Mutations in a nanobody modelled against ribosomal protein L34e

An arginine stood out on a loop of the target, 50S ribosomal protein L34e from a Syntrophomonadaceae bacterium, with a tyrosine beside it and a largely nonpolar patch nearby. The starting nanobody covered this region with its third complementarity-determining region (CDR3), while CDR1 met a helical asparagine and CDR2 lay against a strand. All structures and binding outcomes described here were computed predictions, and none was measured experimentally.

Target sequence: MKPKKKVSPKRNEIIRRMGNAIREGNAMLDRYAVRLKEGTRCGVCSREGRTMVRLAYNDGQEAYLGKTCARYVLDYANSDAIS

Starting nanobody: QVQLQESGGGLEQPGGSLRLSCATSGVRFHTAIYGWYRQAPGKQRELVATFRNFGSTNYADFVEGRFTISRDNAKNTVYLQMNGLRPEDTAVYYCHAEEPDVFDRTSENYWGQGTQVTVSS

This is the structural model for those sequences.
């Protein structure tokens, strides 16, 4: 019995890009997630959901992240601060 | 385990300067929200300076441009540069960190032990 992993190089690249933007001060997660009125696709995995946190960029762009993907982005952003 | 350790307090004369440091560990440094607070004897703790979105800062009115909050991401350290010190700045200064739990709509709040700043005439 082997666990099935859905690891996407494309998703990992997006996670790294978002996390680096946070680390560099070019993006910021909103303080809290919100319950959106309509289903919205996660900016990392494209899975639809309504409970999302917004990632805002300093140029006005934004993405929405579901719980799991937001955790991956946060963990990557803070990887140099957790030791 | 989160730790905030303030240093750099001491005795100064009016018009003098001090630089406070807050060394952090166990905090998610890049996503936590940092600030400096102070408490004089017999008074309530009050905000001095805090970071806001995208590196902007917020200062209490009494700061009047004399203090500057800053940080060194490589050292996981937050600073308060205090210039033009006055006797009324005498207080214990505390470093504060807030870590939001984004999906649970709660925050963890962490405080240092404080560093004494005394400004005499």
């Amino acid at each position: 019995m082997k666990p099935k992993k859905k690891v996407s190089p494309k998703r990992n690249e997006i996670i790294r890009r978002m996390g680096n933007a946070i680390r560099e001060g070019n993006a910021m997660l909103d303080r809290y997630a919100v319950r959106l009125k309509e289903g919205t696709r996660c900016g990392v995995c494209s899975r639809e959901g309504r409970t999302m946190v917004r990632l805002a960029y300093n140029d006005g762009q934004e993405a929405y992240l579901g719980k799991t993907c937001a955790r991956y982005v946060l963990d990557y952003a803070n990887s140099d601060a957790i030791s | 385990q989160v730790q905030l350790q303030e240093s750099g307090g001491g005795l100064e004369q009016p018009g003098g300067s001090l630089r406070l440091s807050c060394a952090t560990s166990g905090v998610r440094f890049h996503t936590a929200i940092y600030g400096w607070y102070r408490q004089a004897p017999g008074k309530q703790r009050e905000l001095v300076a805090t970071f806001r979105n995208f590196g902007s800062t917020n200062y209490a009115d009494f700061v009047e441009g004399r203090f500057t909050i800053s940080r060194d991401n490589a050292k996981n350290t937050v600073y308060l540069q205090m210039n033009g010190l006055r006797p009324e700045d005498t207080a214990v200064y505390y470093c504060h960190a807030e870590e939001p739990d984004v999906f649970d709509r709660t925050s963890e709040n962490y405080w240092g032990q404080g560093t004494q700043v005394t400004v005499s005439s």

Residues were numbered sequentially along each chain, without an antibody numbering scheme. Each trial mutated the best nanobody so far, called the template, and was compared with it.

Trial 1 made Arg105→Leu in CDR3, where the arginine had rested on target Tyr32 and hydrogen-bonded to the backbone of target Ala33. The variant ranked lower and could not be placed reliably on the target. Leucine offers neither a hydrogen bond nor a flat group to lay against a ring, and either lack may have mattered.

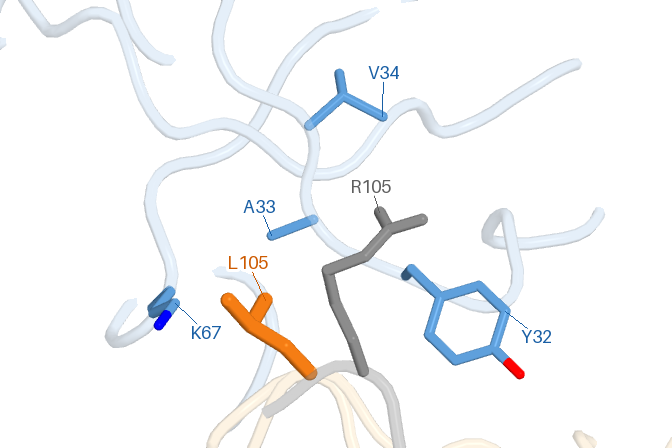
Arg105→Leu, with the old side chain in gray, the new one in orange, and target Tyr32, Ala33, Val34 and Lys67 in blue. The close-ups each come from a single predicted structure, whose polar contacts are dashed; some don't hold up in repeat predictions, and the text doesn't count them.

Trial 2 combined Asp101→Leu + Arg105→Lys, changing the same arginine and a CDR3 aspartate that only grazed target Tyr32. The result was a poorer predicted binder, with an uncertain binding geometry. Keeping a positive charge at position 105 was apparently not enough, although the loss could have come from either mutation.

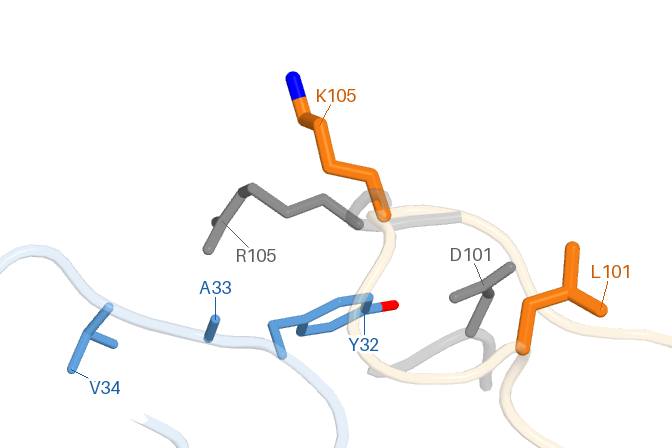
Asp101→Leu + Arg105→Lys beside target Tyr32, Ala33 and Val34.

Trial 3 introduced Val102→Ile + Glu108→Lys in CDR3. Val102 had touched target Arg31, Tyr32, Ala33 and Val53, pairing its backbone with that of Ala33, while Glu108 had no lasting contact. The pair was predicted to boost binding and entered the template. Ile102 kept the backbone bond and reached target Leu29 and Leu74 while leaving Arg31. Its extra carbon probably filled the nonpolar patch better. Lys108 found no steady partner, but a contribution from the charge reversal could not be excluded.

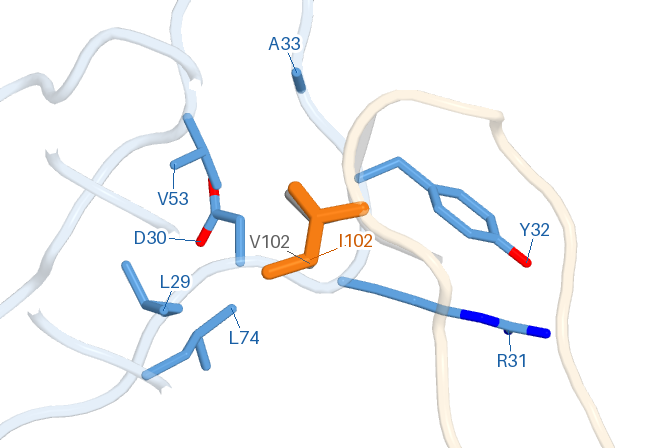
Val102→Ile among target Leu29, Arg31, Tyr32, Ala33, Val53 and Leu74.

In trial 4, Gly26→Tyr + Glu98→Met replaced a CDR1 glycine that brushed target Ala81 and Ser83 and a CDR3 glutamate that formed a salt bridge with target Arg31. The variant ranked far lower, and no dependable complex emerged. Loss of the charge pair was a plausible cause, as was a bulky ring in place of a flexible glycine.

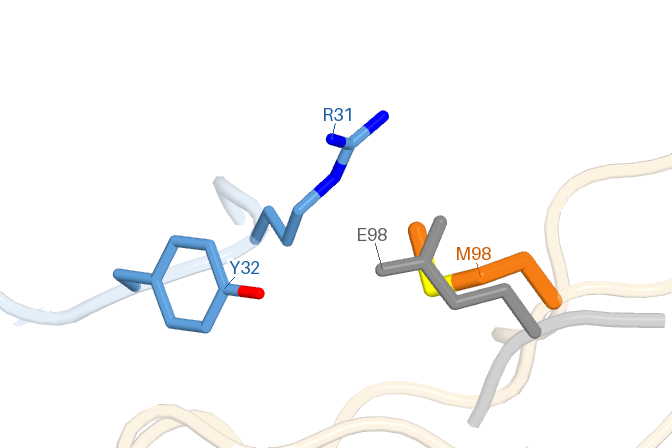
Glu98→Met near target Arg31 and Tyr32.

Trial 5 tested Phe29→Leu in CDR1, at a residue whose backbone hydrogen-bonded to Asn78 in a target helix. This was predicted to be severely damaging, and the nanobody's position became uncertain. The contacts did not explain the loss, since leucine has the same backbone. The ring may instead have supported the shape of CDR1.

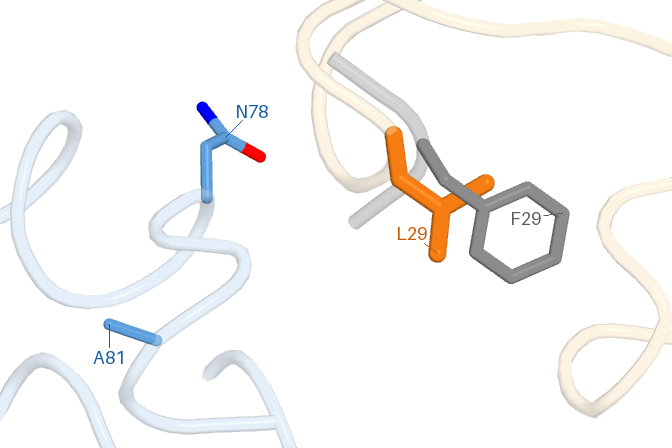
Phe29→Leu near target Asn78 and Ala81.

Trial 6, Glu98→Arg, reversed the charge of the residue paired with target Arg31. It was predicted to diminish binding. No new contacts could be assigned with confidence, but the mutation presumably exchanged an attraction for repulsion between two arginines.

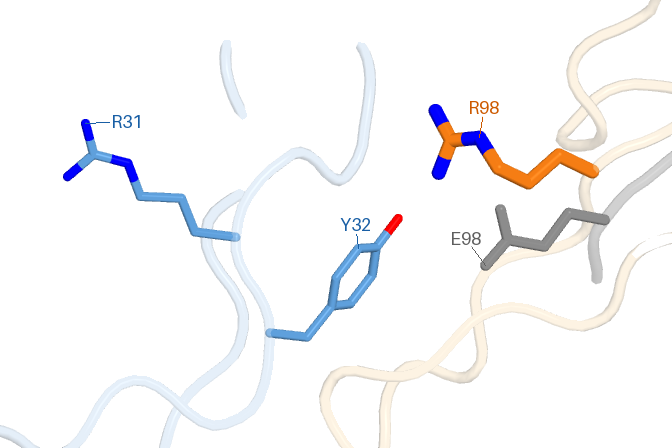
Glu98→Arg beside target Arg31 and Tyr32.

Trial 7 joined Phe29→Tyr + Asp101→Tyr, at the backbone link to target Asn78 and the glancing contact with target Tyr32. This was a much poorer predicted binder, lacking a well-defined placement. If the ring at position 29 sat in a snug nonpolar space, even an added hydroxyl might have disturbed it, but the change at 101 could equally have been responsible.

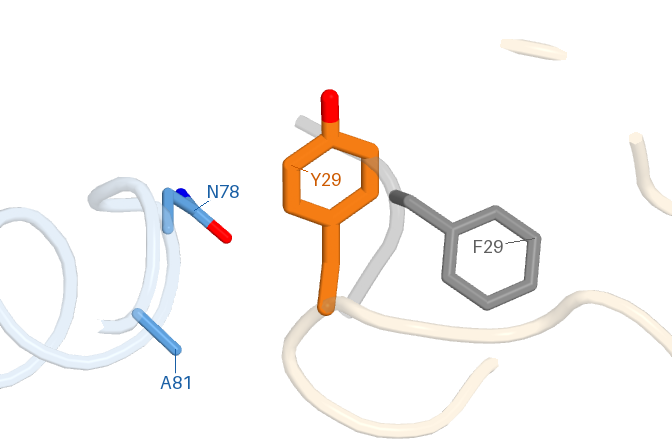
Phe29→Tyr with target Asn78 and Ala81.

Trial 8 made Arg105→Tyr, at the arginine that lay on target Tyr32 and bonded to the Ala33 backbone. The variant ranked higher and became the template. Tyr105 gave up the hydrogen bond but packed against both target residues. Nearby, nanobody Glu98 and Ile102 gained packing against target Arg31, and Ile102 drew away from target Leu74. A broad aromatic face probably suited this loop in a way that the smaller, branched leucine had not.

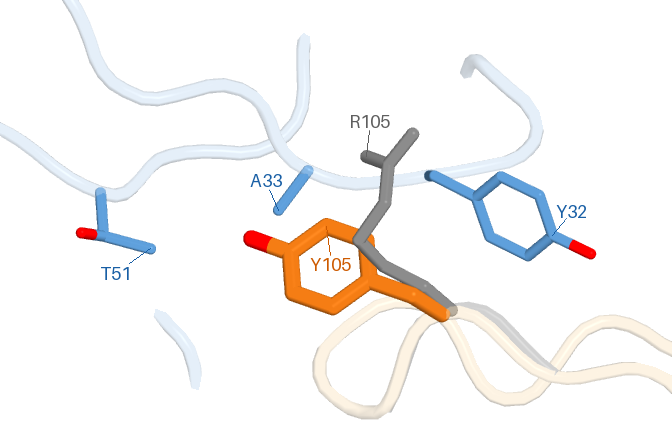
Arg105→Tyr beside target Tyr32, Ala33 and Thr51.

Trial 9 introduced Pro100→Ser + Ile102→Leu in CDR3. Both original residues had touched target Arg31 and Tyr32, and the isoleucine also met Leu29, Ala33 and Val53. Predicted binding diminished sharply, leaving no trustworthy interface. Proline and β-branched isoleucine both restrict the backbone, so replacing them may have loosened the loop as well as altering its fit.

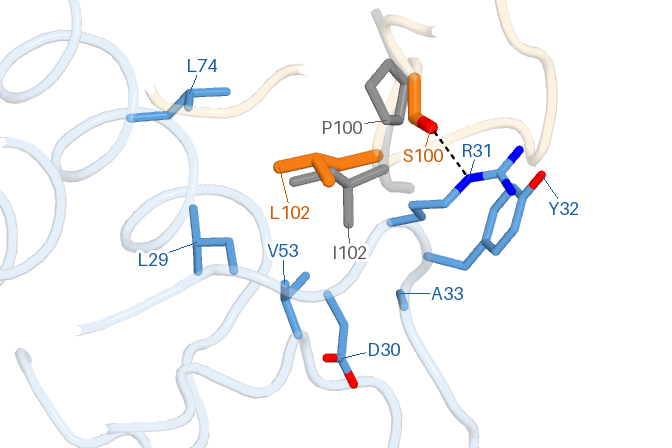
Pro100→Ser + Ile102→Leu among target Leu29, Arg31, Tyr32, Ala33 and Val53.

In trial 10, Arg52→Lys + Asp101→Ala changed a CDR2 arginine with no persistent target contact and the aspartate at the edge of target Tyr32. The design ranked far below the template and had no settled orientation. Such sparse contacts did not account for the result, though either residue might have helped to organize the nanobody's own loops.

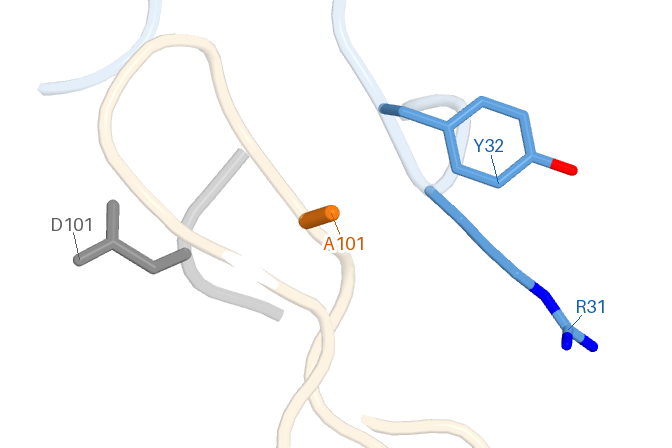
Asp101→Ala near target Arg31 and Tyr32.

Trial 11 placed Arg28→Trp + His30→Phe in CDR1. Arg28 had formed a salt bridge with target Asp75 and touched Asn78 and Ile82, close to the like charge of Arg71. His30 had leaned on target Arg23 and Asn78, hydrogen-bonding to Asp80 and, through its backbone, to Asn78. The combination was predicted to be highly damaging, and its contacts were unresolved. Two large hydrophobic rings may have been a poor match for this polar surface.

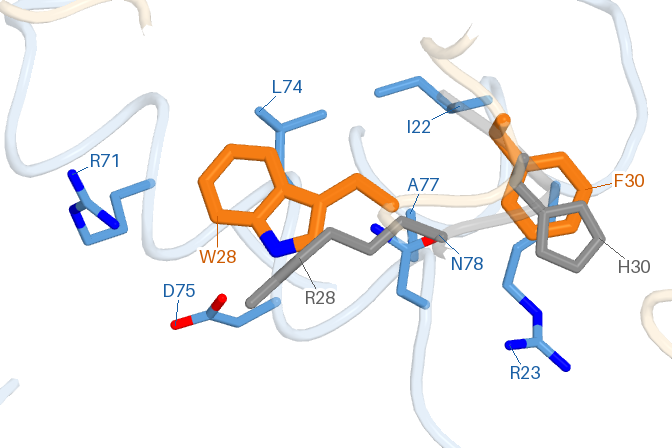
Arg28→Trp + His30→Phe with target Arg23, Arg71, Asp75 and Asn78.

Trial 12 paired Phe54→Leu + Ser107→Asp. In CDR2, Phe54 had covered target Asn26, Ala27, Met28, Tyr57 and Asn58, while Ser107 in CDR3 had hydrogen-bonded to target Tyr32. A much poorer predicted binder resulted, with no reliable bound arrangement. Aspartate may have disrupted the serine's bond or brought an unwelcome charge, but its effect could not be separated from that of the leucine.

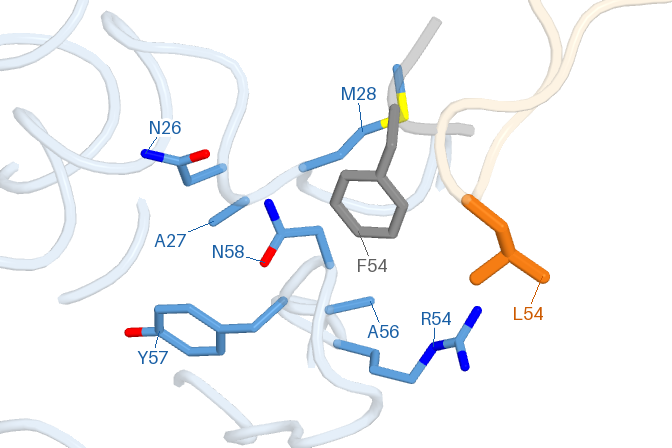
Phe54→Leu, laid onto the earlier design's pose, with target Asn26, Ala27, Met28, Tyr57 and Asn58.

Trial 13 made Pro100→Leu at the proline seated against target Arg31 and Tyr32. The variant ranked far lower, and its interface was indeterminate. Because leucine is also nonpolar, the result suggested that proline's compact shape or its hold on the backbone mattered more than hydrophobicity.

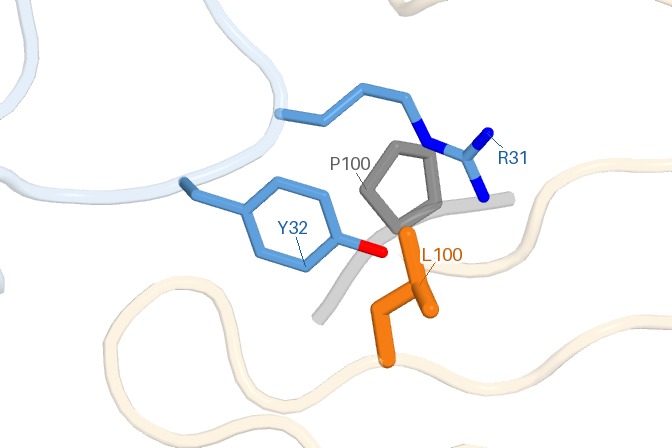
Pro100→Leu beside target Arg31 and Tyr32.

Trial 14, Glu98→Met + Tyr105→Asn, replaced the salt-bridge partner of target Arg31 and the ring lying on target Tyr32 and Ala33. Together these were predicted to diminish binding greatly. The complex was too uncertain to interpret, but the nanobody had probably lost both charge pairing and aromatic packing on the same target loop.

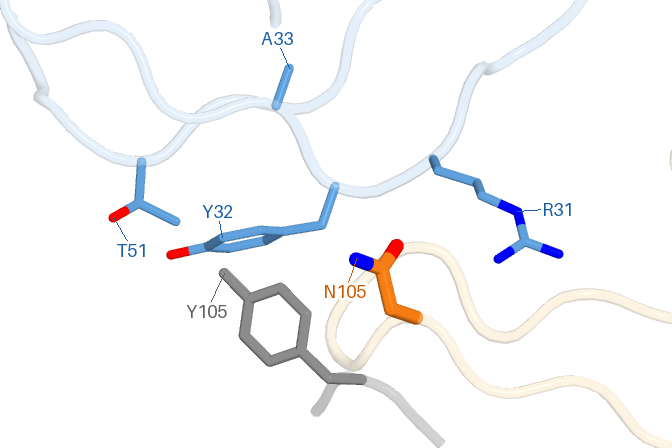
Tyr105→Asn near target Arg31, Tyr32, Ala33 and Thr51.

Trial 15 combined Arg52→His + Glu98→Gly. Arg52 still had no steady partner, whereas Glu98 both packed and paired with target Arg31. The variant fell far in rank and yielded no convincing complex. This agreed with the other replacements of Glu98, although added flexibility or the CDR2 change could have contributed.

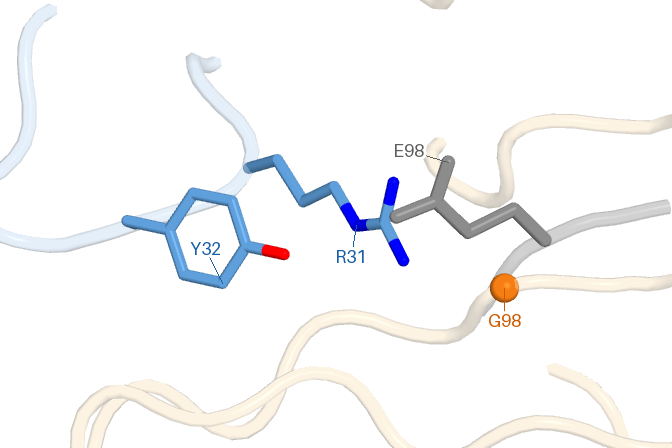
Glu98→Gly with target Arg31 and Tyr32.

In trial 16, Arg28→Val + Tyr105→Met changed the arginine that met target Asp75, Asn78 and Ile82 and the tyrosine on target Tyr32 and Ala33. The pair was predicted to be very damaging, with no clear binding mode. Valine lacks arginine's reach and charge, and flexible methionine may have been a weak substitute for a rigid ring.

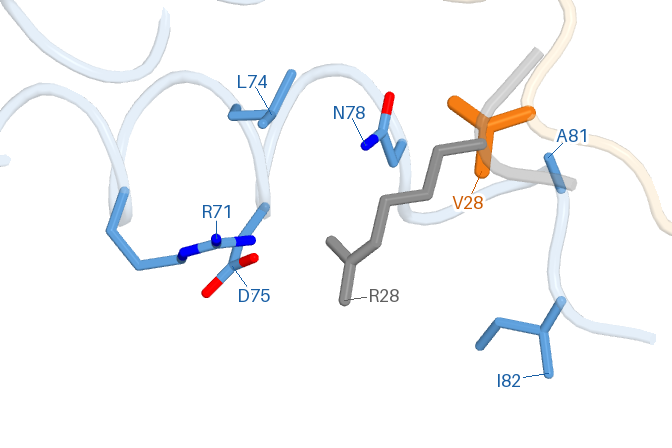
Arg28→Val near target Arg71, Asp75, Asn78 and Ile82.

Trial 17 made Ile102→Leu + Tyr105→Arg, altering the residue on the target's Leu29 and Val53 patch and restoring the original side chain beside target Tyr32. It ranked far lower, although a complex could still be modelled. Arg105 touched target Tyr32 and regained its bond to the Ala33 backbone. Leu102 kept its backbone bond and touched target Val53 and Leu74, but no longer packed against Leu29, Arg31, Tyr32 or Ala33. Nanobody Thr31, Phe54 and Glu98 also lost packing against target Leu74, Asn26 and Arg31, respectively. The drop exceeded that expected from undoing trial 8, suggesting that leucine's branching fitted less well than isoleucine's.

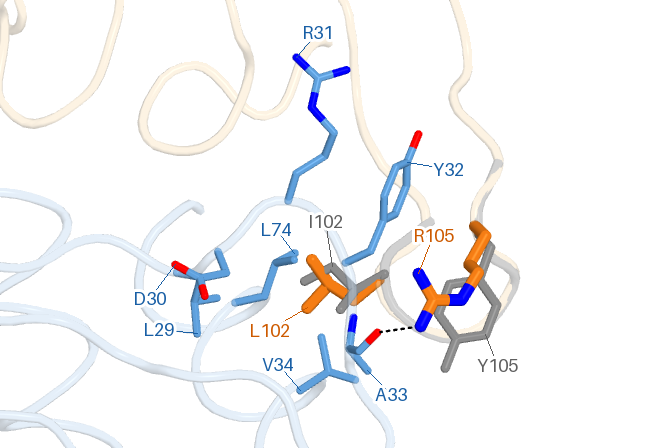
Ile102→Leu + Tyr105→Arg among target Leu29, Arg31, Tyr32, Ala33 and Leu74.

Trial 18 tested Tyr105→Asp, again at the ring covering target Tyr32 and Ala33. The product was a far poorer predicted binder whose position remained in doubt. A short, charged side chain probably could not cover that surface, and would have been costly to remove from water.

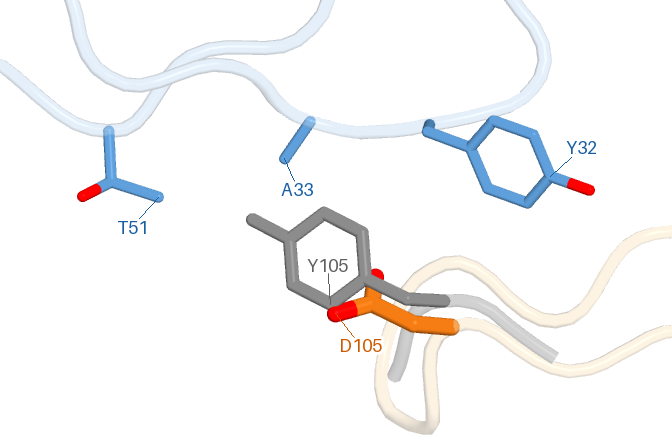
Tyr105→Asp beside target Tyr32, Ala33 and Thr51.

Trial 19 introduced His30→Tyr + Phe54→Pro. The histidine had contacted target Arg23, Asn78 and Asp80, and the phenylalanine had spanned target Asn26 to Met28, Tyr57 and Asn58. The pair was predicted to be advantageous and was retained. Tyr30 preserved the Arg23 and Asn78 contacts without the bond to Asp80, and Pro54 touched only target Gly25. Nanobody Arg52 now met target Met28, near the like charge of target Arg31, while nanobody Arg28 lost its salt bridge. These contacts did not readily explain the gain. Proline may have favorably reshaped CDR2, or tyrosine may have lain better against Arg23, but neither was tested alone.

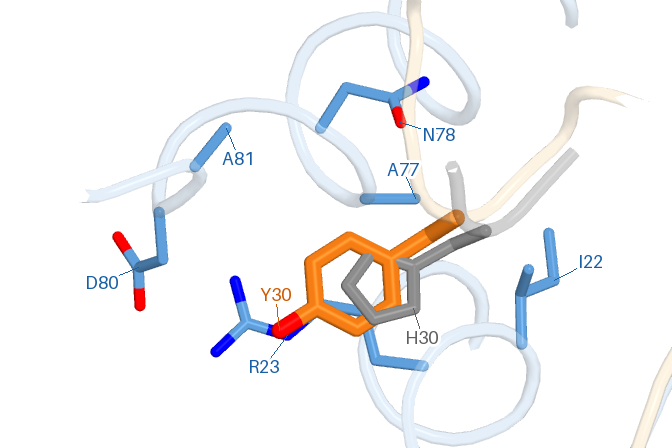
His30→Tyr with target Ile22, Arg23, Asn78 and Asp80.

This design was the best overall and a far better predicted binder than the starting nanobody, with a confidently modelled interface. It carried His30→Tyr + Phe54→Pro + Val102→Ile + Arg105→Tyr + Glu108→Lys.

Final nanobody: QVQLQESGGGLEQPGGSLRLSCATSGVRFYTAIYGWYRQAPGKQRELVATFRNPGSTNYADFVEGRFTISRDNAKNTVYLQMNGLRPEDTAVYYCHAEEPDIFDYTSKNYWGQGTQVTVSS

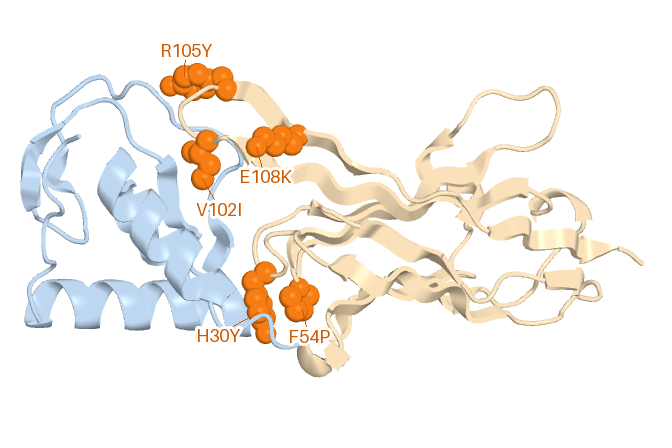
The whole final complex, with the target in pale blue, the nanobody in pale orange and the side chains that differ from the start as orange spheres.

The predictions favored a CDR3 fitted closely around target Arg31, Tyr32 and Ala33, with glutamate at 98 for the salt bridge, compact proline at 100, β-branched isoleucine at 102 and an aromatic ring at 105. Nanobody Ser107 added a hydrogen bond to that loop, and Phe103, never mutated, sat among target residues including Val53, Lys67 and Ala70. In CDR1, residues 28 to 31 gathered around target Asn78, with phenylalanine preferred at 29. Tyrosine at 30 was favored in combination with proline at 54 in CDR2.

The clearest changes to avoid, according to the predictions, were a positive charge at nanobody position 98, leucine at 29, 100 or 105, and aspartate at 105. Paired mutations also argued, less directly, against leucine at 102, an uncharged residue at 98, and replacing Arg28, Arg52 or Asp101, even though the last two had hardly engaged the target when they were mutated.